A histidine on a helix of the target, an antibiotic biosynthesis monooxygenase from Gammaproteobacteria, sat where several helices of an 81-residue minibinder came together. All structures and binding effects described here were computed, and would need experiments to confirm them.

Target sequence: MAKVVLKGHIIIPKTNRQVILDELKKHIDLTRQESGCLIFQITQDNSDADKFWVYEEFVNKEAFDLHQARVHLSDWGRVSCGVQRYYEPLIVVD

Starting binder: MEELFKLLMTMSPSEIVSYFRKAQNYYERIYKRAKDKDPKKAQEAYRIFAKIMKTFAKEVLEKYPEEADEIFAGYGFGNYI

Predicted starting complex, target first:
């Protein structure tokens, strides 16, 4: 099974910051409950309070696609449309 | 899901986008109502929607490659956190 890795960072806008952070906490909890989620780490940058480092591992591409589908249907997906996302190309590790 | 796939194959780009939005709204409602009370039903909703997303992406890339980036951006396709 080819493990999928997503890594990079996001920038949370000052507008609606607290609403976005509250939904992010719920999103992290729900993502870690997905059976295909191996690692889901979101870490605030030491210097930029609006920057969060992202590291995710999913057991395979199907699990990653299921996660993306849940995001599209979730409150996190709706409130986070203003979040800037900066990711490396998706890594597939067989 | 096969009938959905066949239908998507006959649509114009604007029809595909409109249909996808309706499907997203439909499954979003099911997911949000079920996520705290019936986890299996919530999971089935996004499992079905994942297939719709995959079919949508495949058809857009195959039939409308020059418009695909604009279409995907309009619906937030790509890597989410």
């Amino acid at each position: 099974m080819a493990k999928v890795v997503l890594k990079g960072h996001i920038i949370i806008p000052k507008t609606n910051r607290q609403v976005i952070l509250d939904e992010l906490k719920k999103h992290i909890d729900l993502t870690r409950q997905e059976s295909g989620c191996l690692i889901f780490q979101i870490t605030q940058d030491n210097s930029d309070a609006d920057k969060f480092w992202v590291y995710e591992e999913f057991v395979n591409k199907e699990a990653f696609d299921l996660h993306q589908a849940r995001v599209h249907l979730s409150d996190w997906g709706r409130v986070s449309c203003g979040v800037q996302r900066y990711y490396e190309p998706l890594i597939v590790v067989d | 899901m096969e009938e959905l796939f066949k239908l998507l194959m006959t649509m114009s780009p604007s029809e595909i986008v409109s249909y996808f939005r309706k499907a997203q709204n439909y499954y979003e409602r099911i997911y949000k109502r079920a996520k705290d009370k019936d986890p299996k039903k919530a999971q089935e909703a996004y499992r079905i929607f994942a297939k719709i997303m995959k079919t949508f992406a495949k058809e857009v890339l195959e039939k409308y490659p020059e418009e695909a980036d604009e279409i995907f951006a309009g619906y937030g396709f790509g890597n989410y956190i």

That histidine was H72, which hydrogen-bonded with binder Q24 and the backbone of binder Y75. Binder helix 2 laid Y27, E28 and Y31 against target L73, while helix 3 covered target L66, A69, R70, H72 and L73 with Y46, R47, F49 and M53. The binder's terminal I81 reached a separate hydrophobic patch at target I42 and W76. Each candidate carried replacements in the binder and was compared with the incumbent, the best design up to that point.

With R to L at position 47, predicted binding appeared diminished. Leucine still rested on target L66, as arginine had, but neighbouring binder Y46 lost its contact with L66. The branched side chain may have disturbed the local packing.

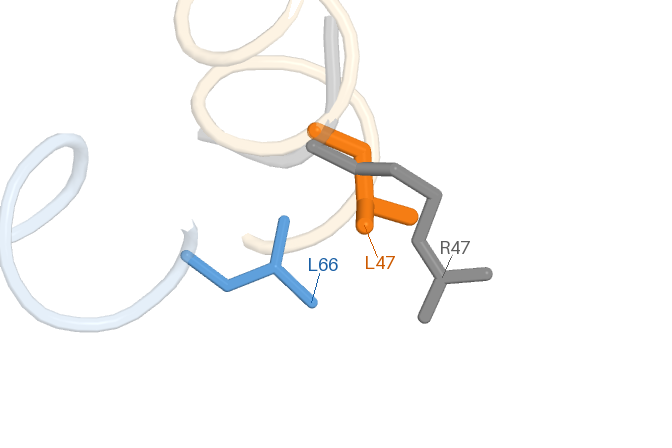
R to L at position 47 beside target L66, with the old side chain gray, the new one orange and the target blue. Only one of the repeated predictions is pictured each time, with dashes for its possible hydrogen bonds; the text follows the consensus of the predictions, so the two can differ.

The candidate containing Y to F at position 46 and R to E at position 47 was predicted to bind far more loosely. It had no reliable placement on the target. A hydroxyl was removed and a charge reversed beside target L66, and their effects could not be separated.

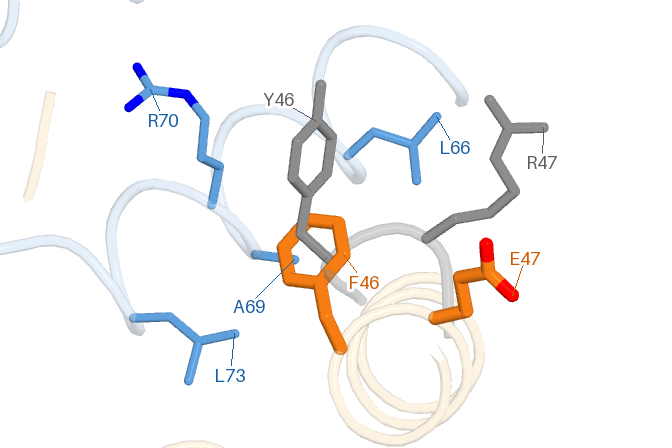
Y to F at position 46 and R to E at position 47, with target L66, A69, R70 and L73.

For N to M at position 79, computed binding stayed about level with the incumbent. Asparagine in this loop had only grazed target Q68 and R85, whereas methionine lay against H72, G77 and R85, with backbone hydrogen bonds to R85 and Y87. The added contacts brought no clear benefit, and asparagine stayed.

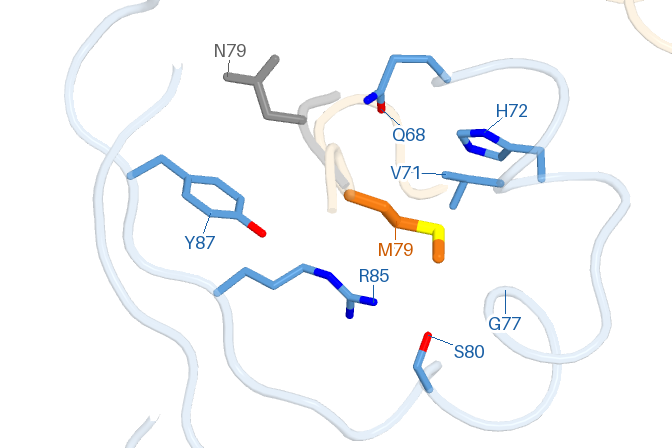
N to M at position 79, with target Q68, H72, G77, R85 and Y87.

Combining F to E at position 49 with I to V at position 81 was strongly unfavorable for modelled binding. No dependable complex emerged. Putting a carboxylate where a ring had covered target A69 and L73 was plausibly costly, although the shorter valine could also have weakened the tail's packing.

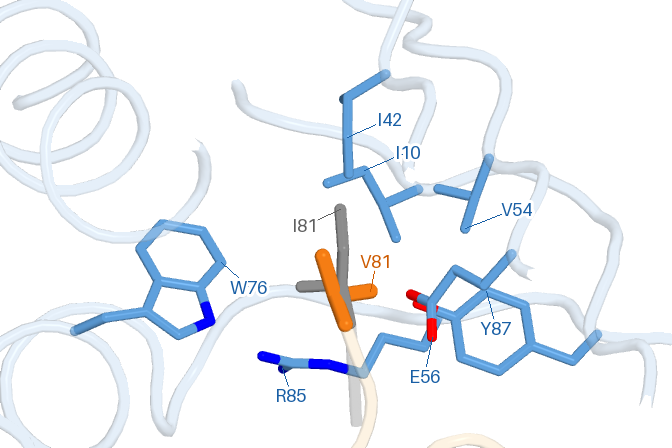
I to V at position 81, with target I10, I42, W76 and Y87.

In the presence of E to F at position 28 and F to L at position 49, predicted binding fell sharply. Both original residues had touched target L73, from different helices. Although both replacements were hydrophobic, the binder's position became uncertain.

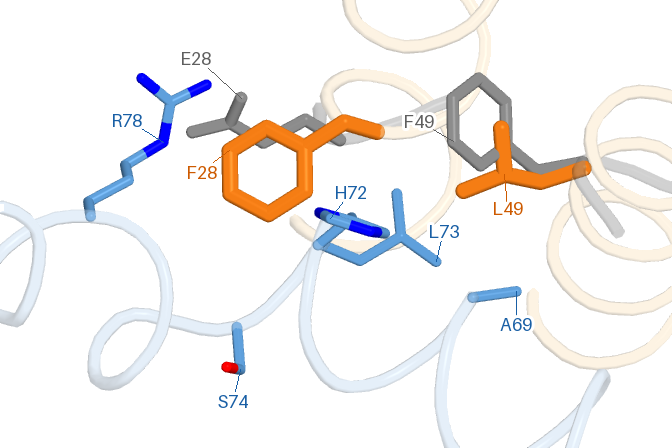
E to F at position 28 and F to L at position 49, with target A69, H72, L73 and R78.

The sequence containing only E to F at position 28 was also expected to bind far more loosely. This replacement was therefore enough to unsettle the model, leaving the effect of leucine at 49 unknown. Perhaps a rigid ring fitted beside target L73 less easily than a flexible chain.

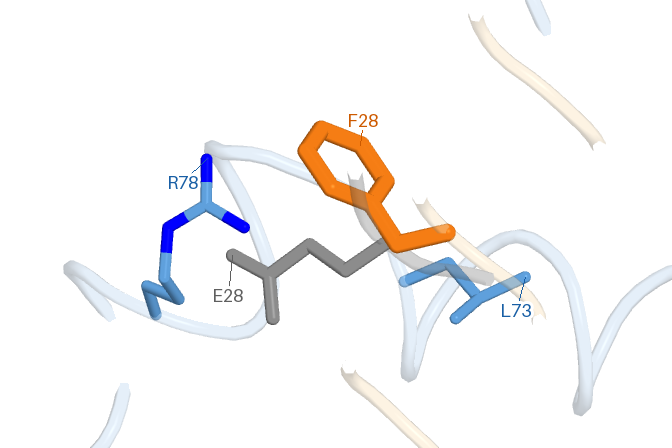
E to F at position 28, with target L73 and R78.

With A to S at position 45 and R to Y at position 47, computed binding deteriorated greatly relative to the incumbent. On helix 3, alanine had just brushed target L73 and arginine had leaned on L66. Without a trustworthy complex, neither the added polarity nor the new ring could be singled out.

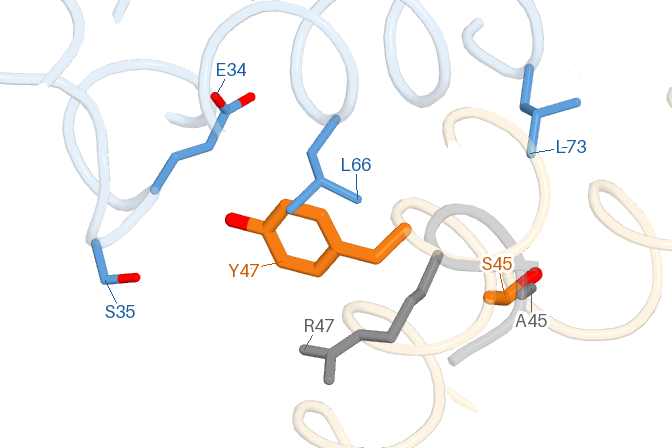
A to S at position 45 and R to Y at position 47, overlaid on the earlier pose, with target E34, S35, L66 and L73.

The predicted effect of I to R at position 81 was highly unfavorable. The binder shifted, and its terminal residue lost both the packing against target I42 and W76 and the backbone hydrogen bond to H27. A charged side chain probably suited that hydrophobic patch poorly.

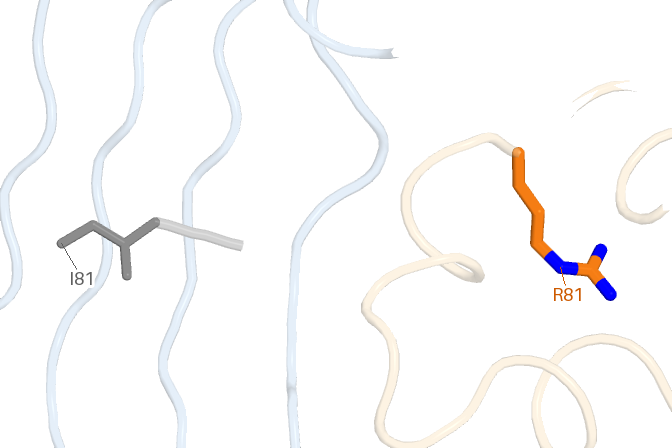
I to R at position 81, with the old binder overlaid on the new pose and no target residue near enough to draw.

With Q to Y at position 24, modelled binding appeared greatly diminished. Glutamine had reached from helix 2 to hydrogen-bond with the backbone of target H72. The stiffer, bulkier tyrosine may have been unable to do likewise, but the model was too uncertain to show this.

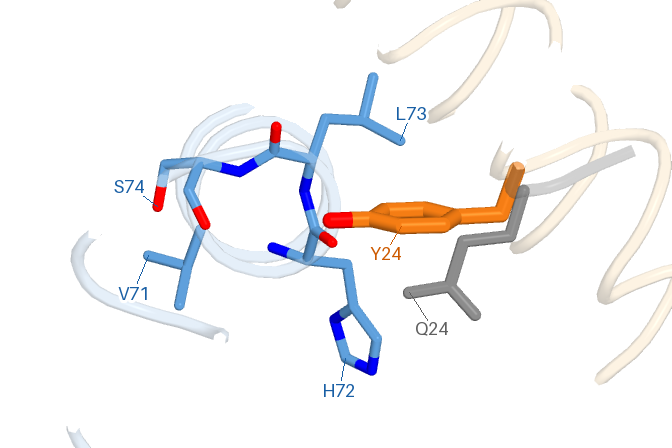
Q to Y at position 24, overlaid on the earlier pose, with target V71, H72, L73 and S74.

The candidate containing E to R at position 28 was predicted to bind more tightly and became the incumbent. Arginine kept the contact with target L73 and added a hydrogen bond to the H72 backbone. Elsewhere, binder N79 gained a backbone hydrogen bond to target Y87, while binder K32 left target S74. Arginine likely suited the position because it combines a flexible aliphatic stem with a hydrogen-bond donor, which glutamate and phenylalanine side chains lack.

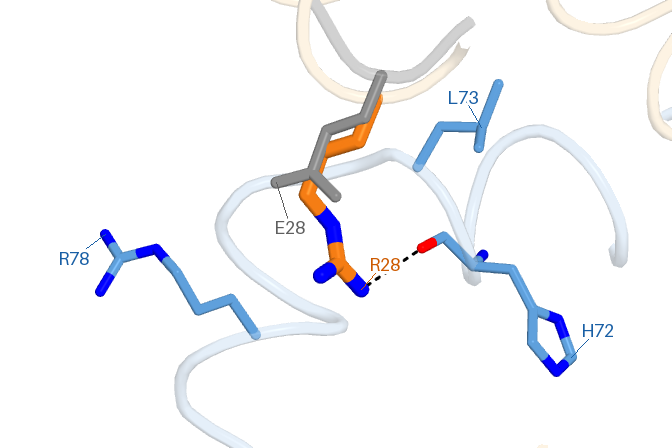
E to R at position 28, with target H72, L73 and R78.

Relative to this incumbent, M to T at position 53 with I to F at position 81 made computed binding deteriorate sharply. Methionine had spanned target Q68, A69 and H72, and isoleucine had nestled among target I10, F40, I42 and W76. Shortening one and enlarging the other left no convincing arrangement, and either could have been responsible.

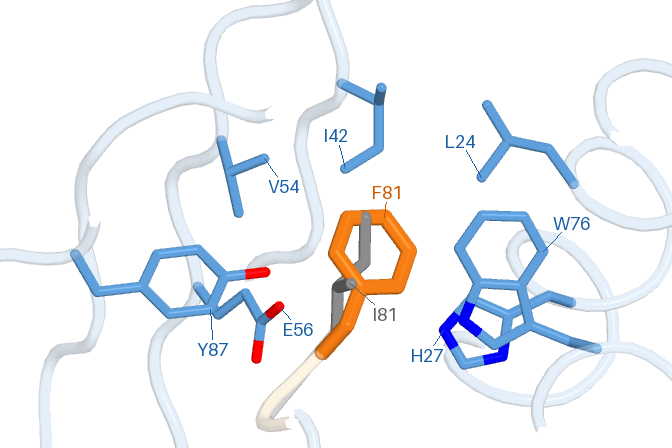
I to F at position 81, with target H27, I42, W76 and Y87.

Replacement of G to A at position 76 was roughly neutral for predicted binding. This loop residue gained a backbone hydrogen bond to target H72, but binder Y75 lost its own, and hydrogen bonds to target R70 and Y87 also disappeared. Gains and losses may have cancelled, and glycine was retained.

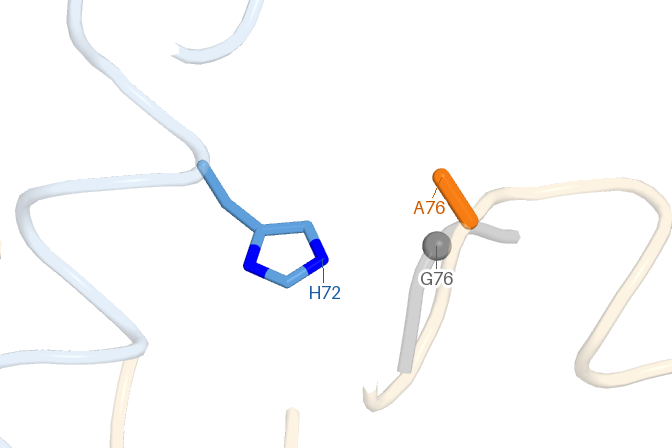
G to A at position 76, with target H72.

In the presence of F to V at position 49, modelled binding appeared much weaker. The phenyl ring had bridged target A69, H72 and L73, and without it the binder could not be placed reliably. Valine was probably too short to cover that surface, and it also favors helices less.

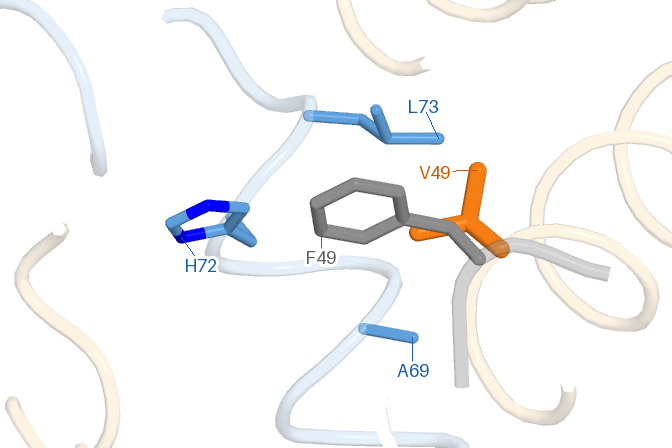
F to V at position 49, with target A69, H72 and L73.

The sequence containing F to T at position 77 was expected to bind about as tightly as the incumbent. Threonine settled against target H72 and G77, where phenylalanine had only skimmed H72. Binder F20 and Q24 also gained contacts with that histidine, but binder Y75 and N79 each gave up an interaction. This apparent trade was not carried forward.

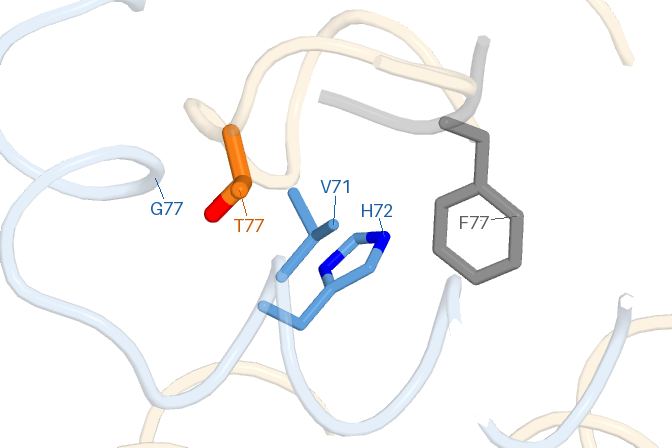
F to T at position 77, with the old binder overlaid on the new pose beside target V71, H72 and G77.

When I to R at position 81 was tried with binder R28 present, predicted binding deteriorated. Arginine again found no stable partner, giving up the hydrophobic patch and backbone hydrogen bonds to target H27 and H67. A new salt bridge from binder K35 to target D75 evidently did not compensate.

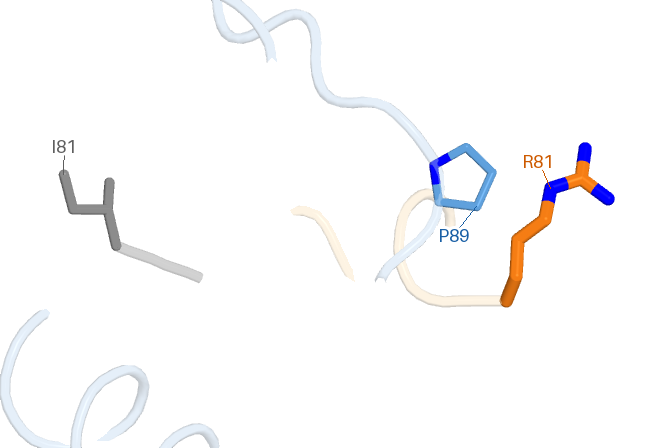
I to R at position 81, with the old binder overlaid on the new pose near target P89.

Together, Y to I at position 46 and Y to L at position 75 were favorable for computed binding, and both entered the incumbent. Isoleucine held on to target L66 and R70 but not A69, while leucine preserved the backbone hydrogen bond to target H72. Binder F20 now met target H72 and binder R28 met target R78, although binder Y31 lost its hydrogen bond to R70 and binder R47 left L66. The smaller side chains may have let the helices settle differently, but neither replacement was tested alone.

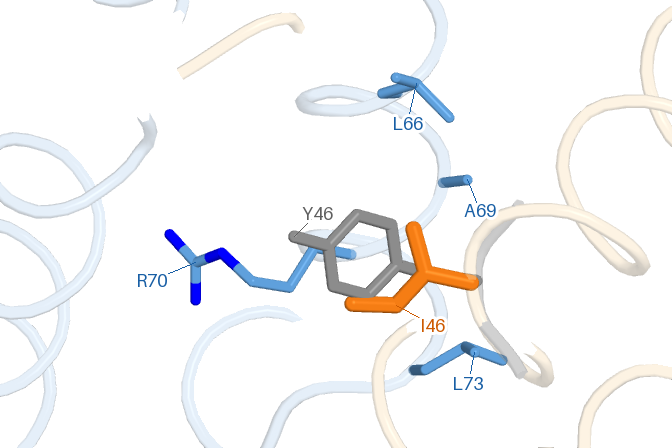
Y to I at position 46, with target L66, A69, R70 and L73.

With Q to R at position 24, predicted binding appeared enhanced, and this candidate became the incumbent. Glutamine had bonded to the backbone of target H72, whereas arginine both hydrogen-bonded to the histidine and lay against it. Binder F77 also closed onto H72, while binder L75 lost its backbone bond there. Length and flexibility may have let arginine fit where tyrosine had fared poorly.

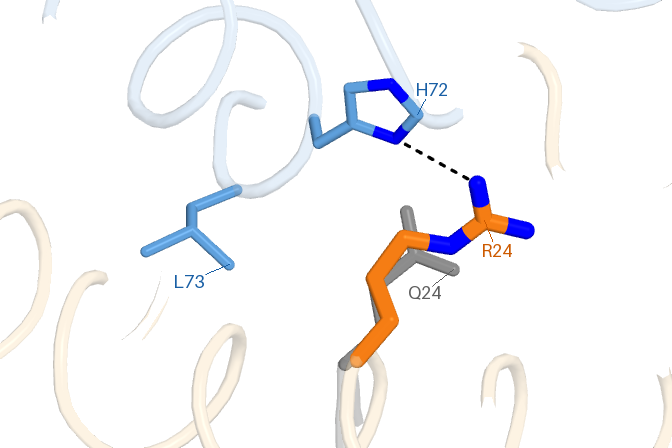
Q to R at position 24, with target H72 and L73.

The candidate containing F to V at position 49 and N to W at position 79 was predicted to bind more loosely. Tryptophan spread across target V71, H72, G77, C81 and R85, but valine reached only A69 and L73. Binder R24 also lost its hydrogen bond to target H72, and binder Y27 came off L73. The earlier result for valine alone made it the likelier cause.

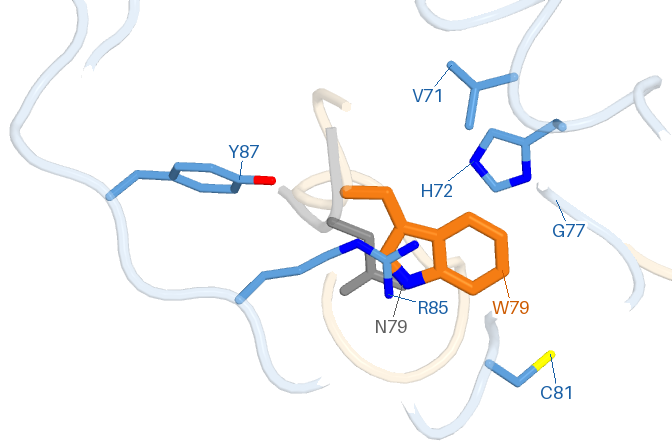
N to W at position 79, with target V71, H72, G77, C81, R85 and Y87.

Pairing F to T at position 20 with I to F at position 81 was strongly unfavorable for modelled binding. Threonine lost the contact with target H72. The terminal phenylalanine touched a broader surface, including target I10, F40, V54 and Y87, but binder N79 lost its backbone hydrogen bonds to target R85 and Y87 while forming a different bond to R85. Uncovering the histidine, displacing the tail or both could have explained the loss.

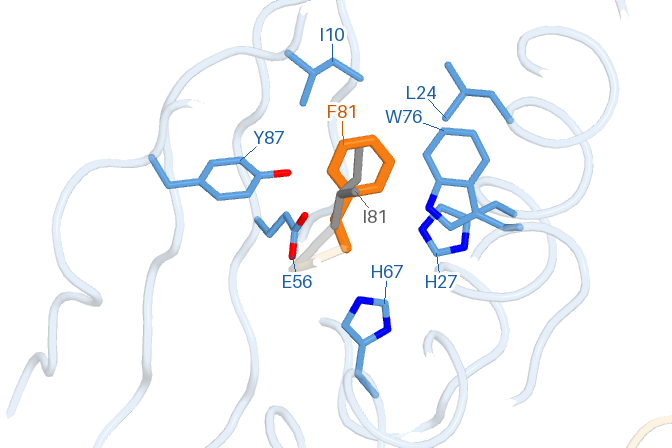
I to F at position 81, with target I10, H27, E56, H67, W76 and Y87.

The best design overall carried Q to R at position 24, E to R at position 28, Y to I at position 46 and Y to L at position 75. It ranked far above the start in predicted binding, and its interface was modelled with confidence.

Final binder: MEELFKLLMTMSPSEIVSYFRKARNYYRRIYKRAKDKDPKKAQEAIRIFAKIMKTFAKEVLEKYPEEADEIFAGLGFGNYI

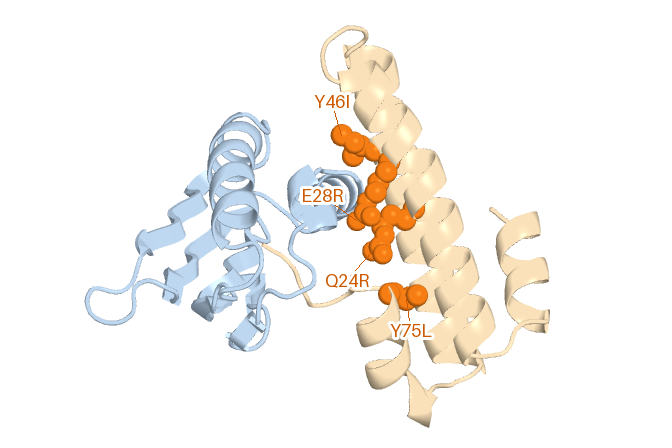
The final complex, with the target pale blue, the binder pale orange and side chains that differ from the start as orange spheres.

The predictions favored a binder that surrounded target H72 and L73. At binder positions 24 and 28 that meant arginine, able both to pack and to donate hydrogen bonds. At 49 it meant keeping phenylalanine, with binder F20, Y27, Y31, M53 and F77 completing the cover. Isoleucine at 46, against target L66 and R70, and leucine at 75 were supported only as a pair. In the tail, the favored arrangement had isoleucine at 81 against target I42 and W76, with backbone hydrogen bonds from binder 79 and 81 to target R85, Y87, H27 and H67.

The predictions argued against tyrosine at binder position 24, phenylalanine at 28, valine at 49 and arginine at 81. Every candidate that replaced R47, F49 or I81 ranked lower, though many carried a second replacement. Extra contacts at loop positions 76, 77 and 79 made little difference when introduced singly, so preserving the packing around the histidine and the seating of the tail appeared to matter more than touching more of the target.